Researcher: An exposed tyrosine stands out on one helix of this site, with aspartates further along and arginine-rich strands nearby. The protein is an ArsR/SmtB family transcription factor from Halobacteria, possibly just one domain of it.

The target sequence: MADVDLATVVALLDDEHTRSILTATSDQPLSANELSEHCEVSTSSIYRRLDRLTDADLVGERTRPRSDGHHERVYVSRLHRFEVTIADGELRWDLDRERDSDDVADQLTRLWGKF

The starting antibody Fv: VH: QVQLTESGPGLVAPSQSLSITCTVSGFSIRYKSMHWVRQPPGKGLEWLVVIDYRGQAAYNSALKSRLSISKDNSKSQVFLKMNSLQTDDTAMYYCAREISNSYWGQGTTLTVSS VL: DIELTQSPATLSVTPGDSVSLSCRASQSVDIVVHWYQQKSHESPRLLIKYTSELLSGIPSRFSGSGSGTDFTLSINSVETEDFGMYFCQQDTYFPVTFGGGTKLEIK

Backbone model:
């Protein structure tokens, strides 16, 4: 259905800390507190950026167990590639999201639906 | 426009199983976390489960042995199953999208009664 | 599990009054407390996220504050459409938990 628009992606990628969030969470899941430390900004600032990234489907949320028995929310970048092409008087763009190896259940569900 | 619609059996006997479906429009569930929350009549809200973009779940620990969640991205549907129902499972059941853009369905009522 | 304790259970006020609703967490949840309004026979509506950020379309008479364990929702000059239930929520840690609610009712 509705996907992120070009202006939103460009605005997100123009922001230094948003880029740092995307790169840091491409290597490993990180909590908002860990991202606050990494980017050296307040957790409020991180949550605001994470909200925009999550709304745009550029970051996904997971749970991670802690040593105290609670699970915490962590974030993983879903942005793999962003391309812009200008040809024949048109601007075209494409956004590929990284596929997680743990989405095998979704693949099986799609394949089942084709039967 | 974002819309979440729950559908379920309405009335179920004790010891039976609940199956309810959240049908989504206005966004893709592929990359979103989806939640189930219930509200007994006249009482507060109780979180049940989240399913993340991978299809992995985290459950309310008190209910984990009785709950399962799954989704079908191509049909835009999220499924909740609860076994061994008792009368205190009577509640309104809501599906909801992650908090950063929190949207809730209208809910579906489950009554567990013999 | 993180317990959220809301007080008072009921606030009876006249339109035009200003009120504060309290939410106390059993342990620190940083700023990840959200506030919902629920009117009879409706699903909850998110008002404020991350303690103090109003959602688009929410009147500015609503505000939120707090950190750690103590959080407050304030309504300056209550209007008739504001009566209903108010819930706080934390989702820093799982399971996600909600407060028991504060009923705002007309005196």

Modeller: That is the target's Tyr47, which lies against the light chain. Every structure and binding effect here is a computer prediction, not a measurement. Numbering is sequential along each chain; antibody residues are marked heavy or light, and unmarked ones are the target's.

Researcher: What does heavy Ser102Asp do? The serine, in CDR-H3, has no lasting contact with the target.

Modeller: The mutant comes out behind the starting design in the prediction. The aspartate finds no partner either, and light Asp91 stops packing on Arg73. Any cost seems indirect.

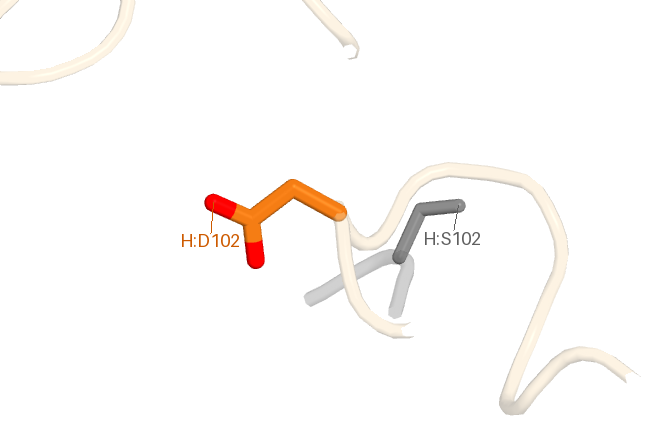
Heavy Ser102Asp, with the old side chain gray and the new one orange; target residues, blue in these close-ups, are too distant to appear. Dashes in these pictures mark polar contacts in a single prediction; the text follows the consensus of the predictions, so the two can differ.

Researcher: And heavy Tyr53Ile? This CDR-H2 tyrosine lies across Gly60, Glu61, Arg62, Arg78 and Asp100, and hydrogen-bonds to Arg62.

Modeller: It falls behind in the prediction. Isoleucine reaches only Gly60 and Arg78, and heavy Arg97 loses its salt bridge to Asp55. The branched side chain probably covers too little of the strand.

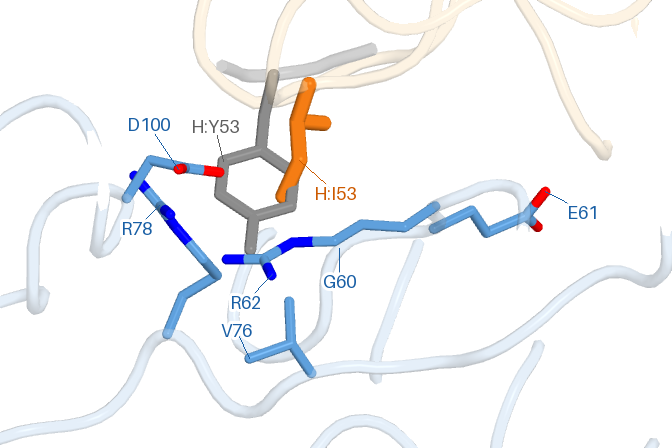
Heavy Tyr53Ile beside Gly60, Glu61, Arg62 and Arg78.

Researcher: Light Ile31, in CDR-L1, rests on Ser44 and Tyr47. How does light Ile31Leu fare?

Modeller: The prediction puts it about level, so the starting design stays. Leucine loses both contacts, while light Asp30 picks up Asn33. Either that compensates or the original packing contributes little.

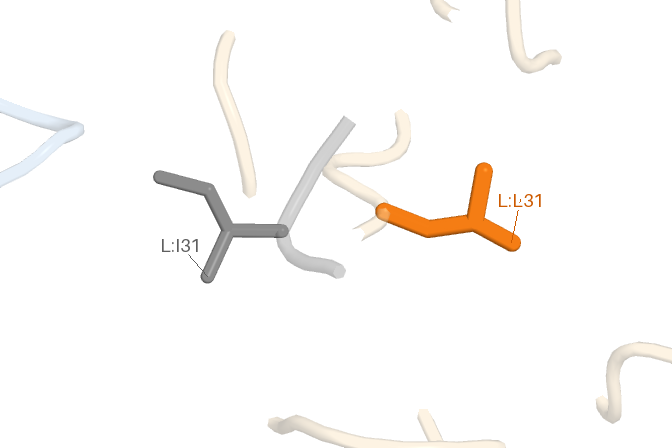
Light Ile31Leu, with the old binder overlaid on the new pose and no target residue in range.

Researcher: What about heavy Lys32Tyr? The CDR-H1 lysine forms a salt bridge with Asp57 and hydrogen-bonds to the backbone of Thr54 and Asp55.

Modeller: That mutant comes out far behind, with no reliable predicted pose. A flexible, positive side chain suits the carbonyls and acid at this helix end, and a neutral ring probably cannot replace it.

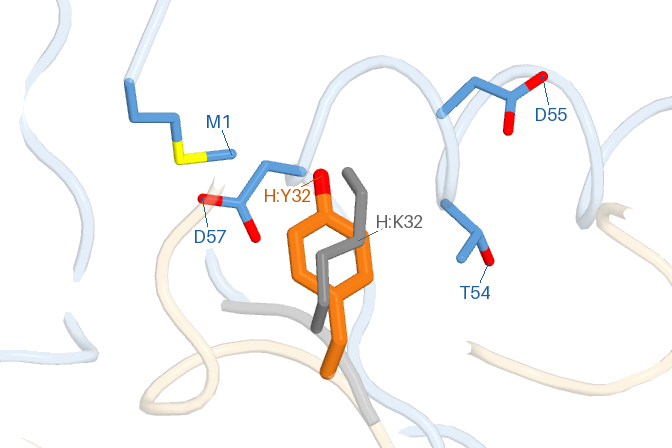
Heavy Lys32Tyr near Thr54, Asp55 and Asp57.

Researcher: Suppose heavy Tyr53Leu, heavy Ile99Tyr and light Phe94Asp come together. Besides the tyrosine on the strand, that changes a CDR-H3 isoleucine grazing Arg73 and a CDR-L3 phenylalanine against Thr63, His71, Glu72 and Arg73.

Modeller: Together they land behind in the prediction. Heavy Leu53 packs on Glu61 and Arg62, bonding to the Glu61 backbone, and heavy Tyr99 makes no stable contact. Light Asp94 touches only His71, keeping an existing backbone hydrogen bond. Losing two aromatic surfaces may explain it, but the swaps cannot be separated.

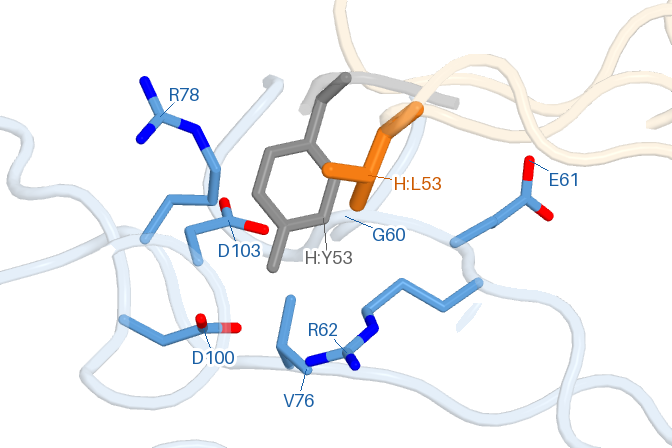
Heavy Tyr53Leu beside Gly60, Glu61, Arg62 and Arg78.

Researcher: How about heavy Arg30Tyr, heavy Tyr53Ala and light Phe94Thr? Those same two rings change, along with a CDR-H1 arginine near the like-charged Arg110.

Modeller: The prediction leaves this mutant far behind. Heavy Tyr30 hydrogen-bonds to Arg99, but heavy Ala53 touches only Asp100 and light Thr94 only His71. The lost packing plausibly outweighs the new bond, though no single swap can be blamed.

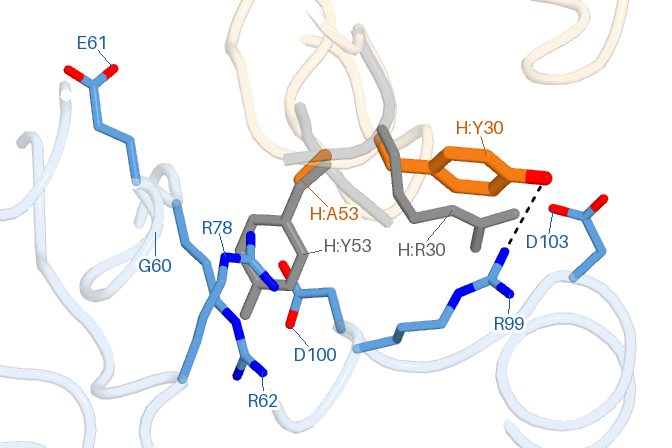
Heavy Tyr53Ala and heavy Arg30Tyr, with Glu61, Arg62, Arg78, Arg99 and Asp100.

Researcher: Light Thr92, in CDR-L3, just brushes His71, Glu72 and Arg73. What happens with light Thr92Tyr?

Modeller: It comes out ahead in the prediction and becomes the best design so far. The tyrosine hydrogen-bonds to Asn33, probably because it is long enough to reach a partner that threonine cannot.

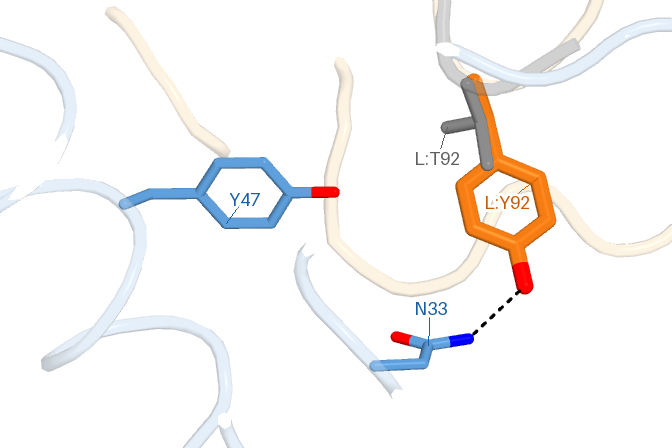
Light Thr92Tyr with Asn33 and Tyr47.

Researcher: On that background, what of heavy Ser100Leu? The CDR-H3 serine makes only faint contact with Asp51.

Modeller: The mutant trails the best design so far in the prediction. Leucine gains no steady contact, and a greasy side chain may be poorly suited to these charged surroundings.

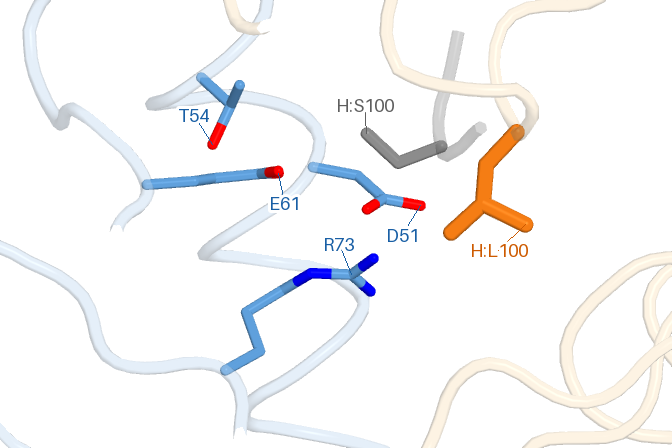
Heavy Ser100Leu near Asp51, Thr54, Glu61 and Arg73.

Researcher: Take heavy Tyr31Leu, light Tyr93Ile and light Phe94Tyr together. The CDR-H1 tyrosine lies on the target's Asp57, Arg78 and Arg97, the CDR-L3 tyrosine on Arg66 and His70, and the phenylalanine on Thr63 and His71 through Arg73.

Modeller: This combination moves ahead in the prediction and is now the best design so far. The pose shifts. Heavy Leu31 keeps Asp57 and Arg78, light Ile93 adds His71 and Glu72, and light Tyr94 retains most of the ring's packing while hydrogen-bonding to Glu61. Heavy Asp52 also bonds to the Thr63 backbone. A closer fit along the strands may be responsible, but the credit belongs to the set.

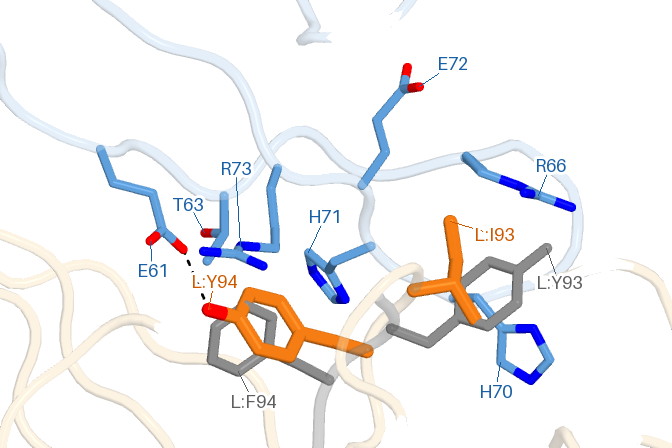
Light Phe94Tyr and light Tyr93Ile among Glu61, Thr63, Arg66 and His70 through Arg73.

Researcher: From there, what does heavy Tyr53Asp give? The tyrosine still spans Gly60 to Arg62 and Arg78, with its hydrogen bond to Arg62.

Modeller: In the prediction it drops behind. Aspartate forms salt bridges with Arg62 and Arg78, but the broad packing disappears, as does heavy Asp52's bond to the Thr63 backbone. Charge pairing apparently cannot make up for lost coverage here.

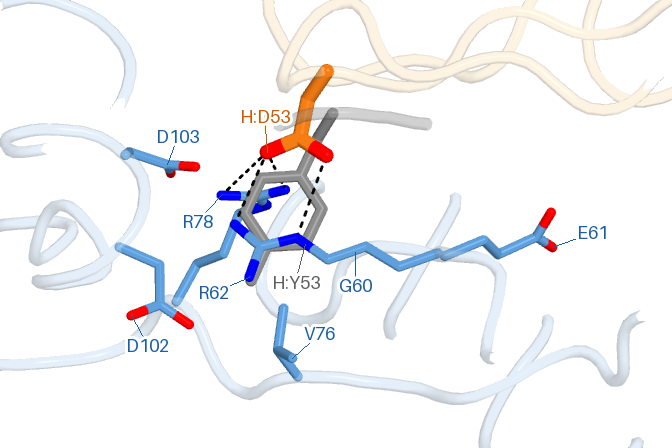
Heavy Tyr53Asp with Gly60, Glu61, Arg62 and Arg78.

Researcher: And heavy Glu98Arg, in CDR-H3, where the glutamate leans on Thr54?

Modeller: The predicted result is roughly a tie, and the swap is not kept. Arginine bridges to Asp51 and Glu61 but sits against the positive Arg73. The hydrogen bonds from heavy Tyr53 to Arg62 and light Tyr94 to Glu61 also go, so gains and losses may cancel.

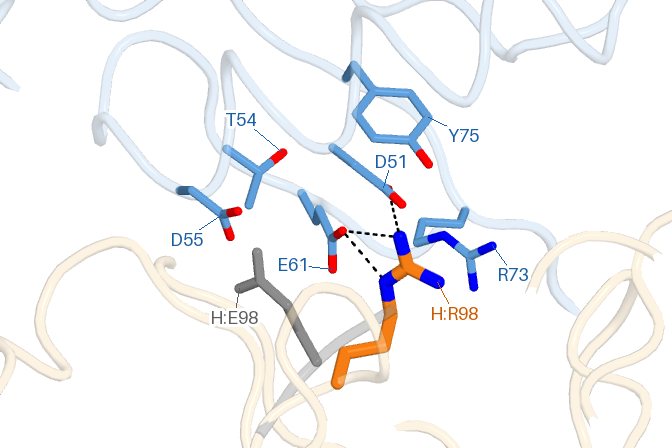
Heavy Glu98Arg among Asp51, Thr54, Glu61 and Arg73.

Researcher: Light Ser52, in CDR-L2, has no regular partner on the target. Does light Ser52Asp matter?

Modeller: It makes no clear difference in the prediction and is left out. Light Glu53 comes off Arg48, but the aspartate itself engages nothing, which likely explains the indifference.

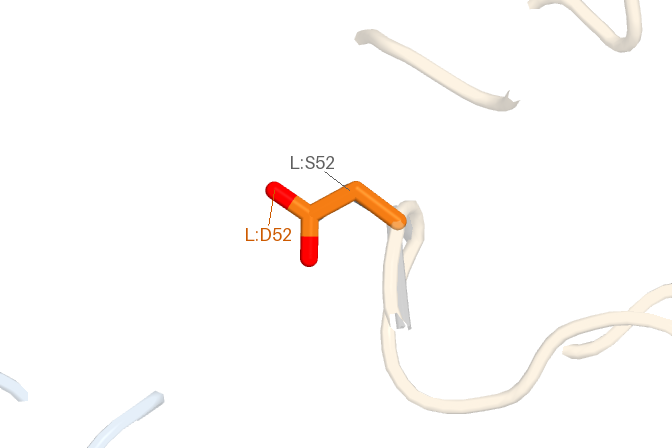
Light Ser52Asp, with no target residue near enough to draw.

Researcher: What about heavy Asp52Leu, light Val32Pro and light Val96Phe? The CDR-H2 aspartate packs on Arg62 and hydrogen-bonds to Thr63. Light Val32, in CDR-L1, touches Tyr47, while light Val96, in CDR-L3, has no consistent target contact.

Modeller: They come out far behind, and the prediction cannot place the antibody confidently. Leucine cannot make those side-chain hydrogen bonds, proline may distort its loop, and phenylalanine may crowd its neighbours. Which matters most is unresolved.

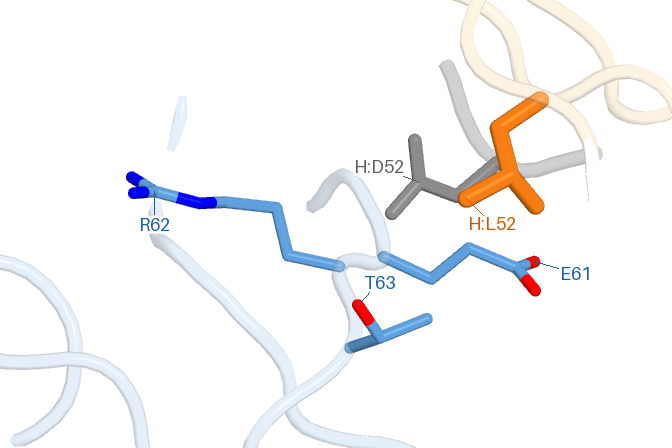
Heavy Asp52Leu beside Glu61, Arg62 and Thr63.

Researcher: Heavy Ile99 has no persistent target contact in this design. How does heavy Ile99Ser compare?

Modeller: It runs about even in the prediction, so isoleucine stays. Serine hydrogen-bonds to Asp55, but an exposed bond may gain little over bonding to water.

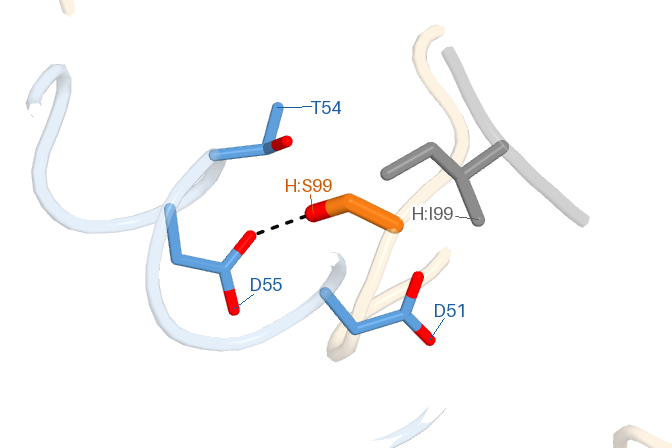
Heavy Ile99Ser near Asp51, Thr54 and Asp55, with the old binder overlaid on the new pose.

Researcher: And heavy Tyr53Met, heavy Glu98Gln and light Ile93Thr together? The tyrosine covers Gly60 to Arg62 and Arg78, the glutamate touches Thr54, and the isoleucine meets Arg66 and His70 to Glu72.

Modeller: The prediction has them neither ahead nor behind. Heavy Met53 keeps that coverage and adds Val76 and a backbone bond to Glu61. Heavy Gln98 hydrogen-bonds to Glu61 as light Tyr94 lets go of it, and light Thr93 hardly reaches the target. Methionine may substitute for the ring, although the other swaps could mask a cost.

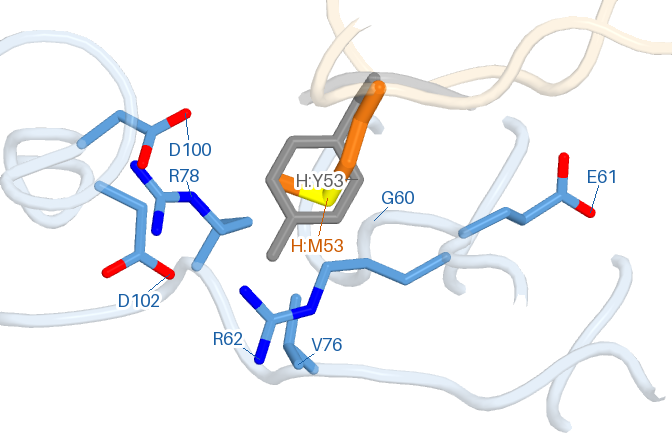
Heavy Tyr53Met against Gly60, Glu61, Arg62, Val76 and Arg78.

Researcher: Which design is best overall?

Modeller: The one carrying light Thr92Tyr, heavy Tyr31Leu, light Tyr93Ile and light Phe94Tyr. It comes out ahead of the start in the prediction, with a confidently modelled interface.

Its sequence: VH: QVQLTESGPGLVAPSQSLSITCTVSGFSIRLKSMHWVRQPPGKGLEWLVVIDYRGQAAYNSALKSRLSISKDNSKSQVFLKMNSLQTDDTAMYYCAREISNSYWGQGTTLTVSS VL: DIELTQSPATLSVTPGDSVSLSCRASQSVDIVVHWYQQKSHESPRLLIKYTSELLSGIPSRFSGSGSGTDFTLSINSVETEDFGMYFCQQDYIYPVTFGGGTKLEIK

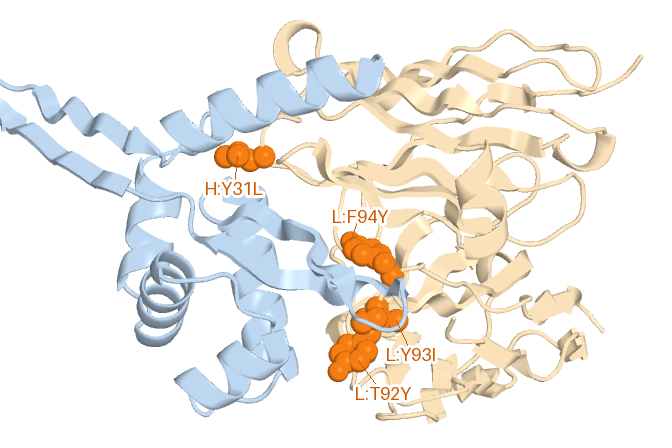
The final complex, with the target pale blue, the antibody pale orange and the changed side chains as orange spheres.

Researcher: So what does this target want from a binder?

Modeller: The predictions favor positive side chains along the acidic helix: heavy Lys32 at Asp57, with the untested heavy Arg97 at Asp55 and light Lys49 at Asp51. Light Val32 and light Tyr50 pack on Tyr47.

On the strands, they favor broad coverage plus hydrogen bonds. That means tyrosine, or possibly methionine, at heavy 53 over Gly60 to Arg62, and heavy Asp52 at Thr63. In CDR-L3, light Asp91 pairs with Arg73 and light Tyr92 reaches Asn33. Light Ile93 and light Tyr94 fit around His70 to Arg73, favored as a set with heavy Leu31.

They argue against replacing heavy Lys32 with tyrosine, shrinking heavy 53, and placing leucine at heavy 100 or aspartate at heavy 102. Small side chains at light 94 are suspect too, though seen only in combinations. An added salt bridge or hydrogen bond does not guarantee stronger predicted binding, especially when existing contacts are given up for it.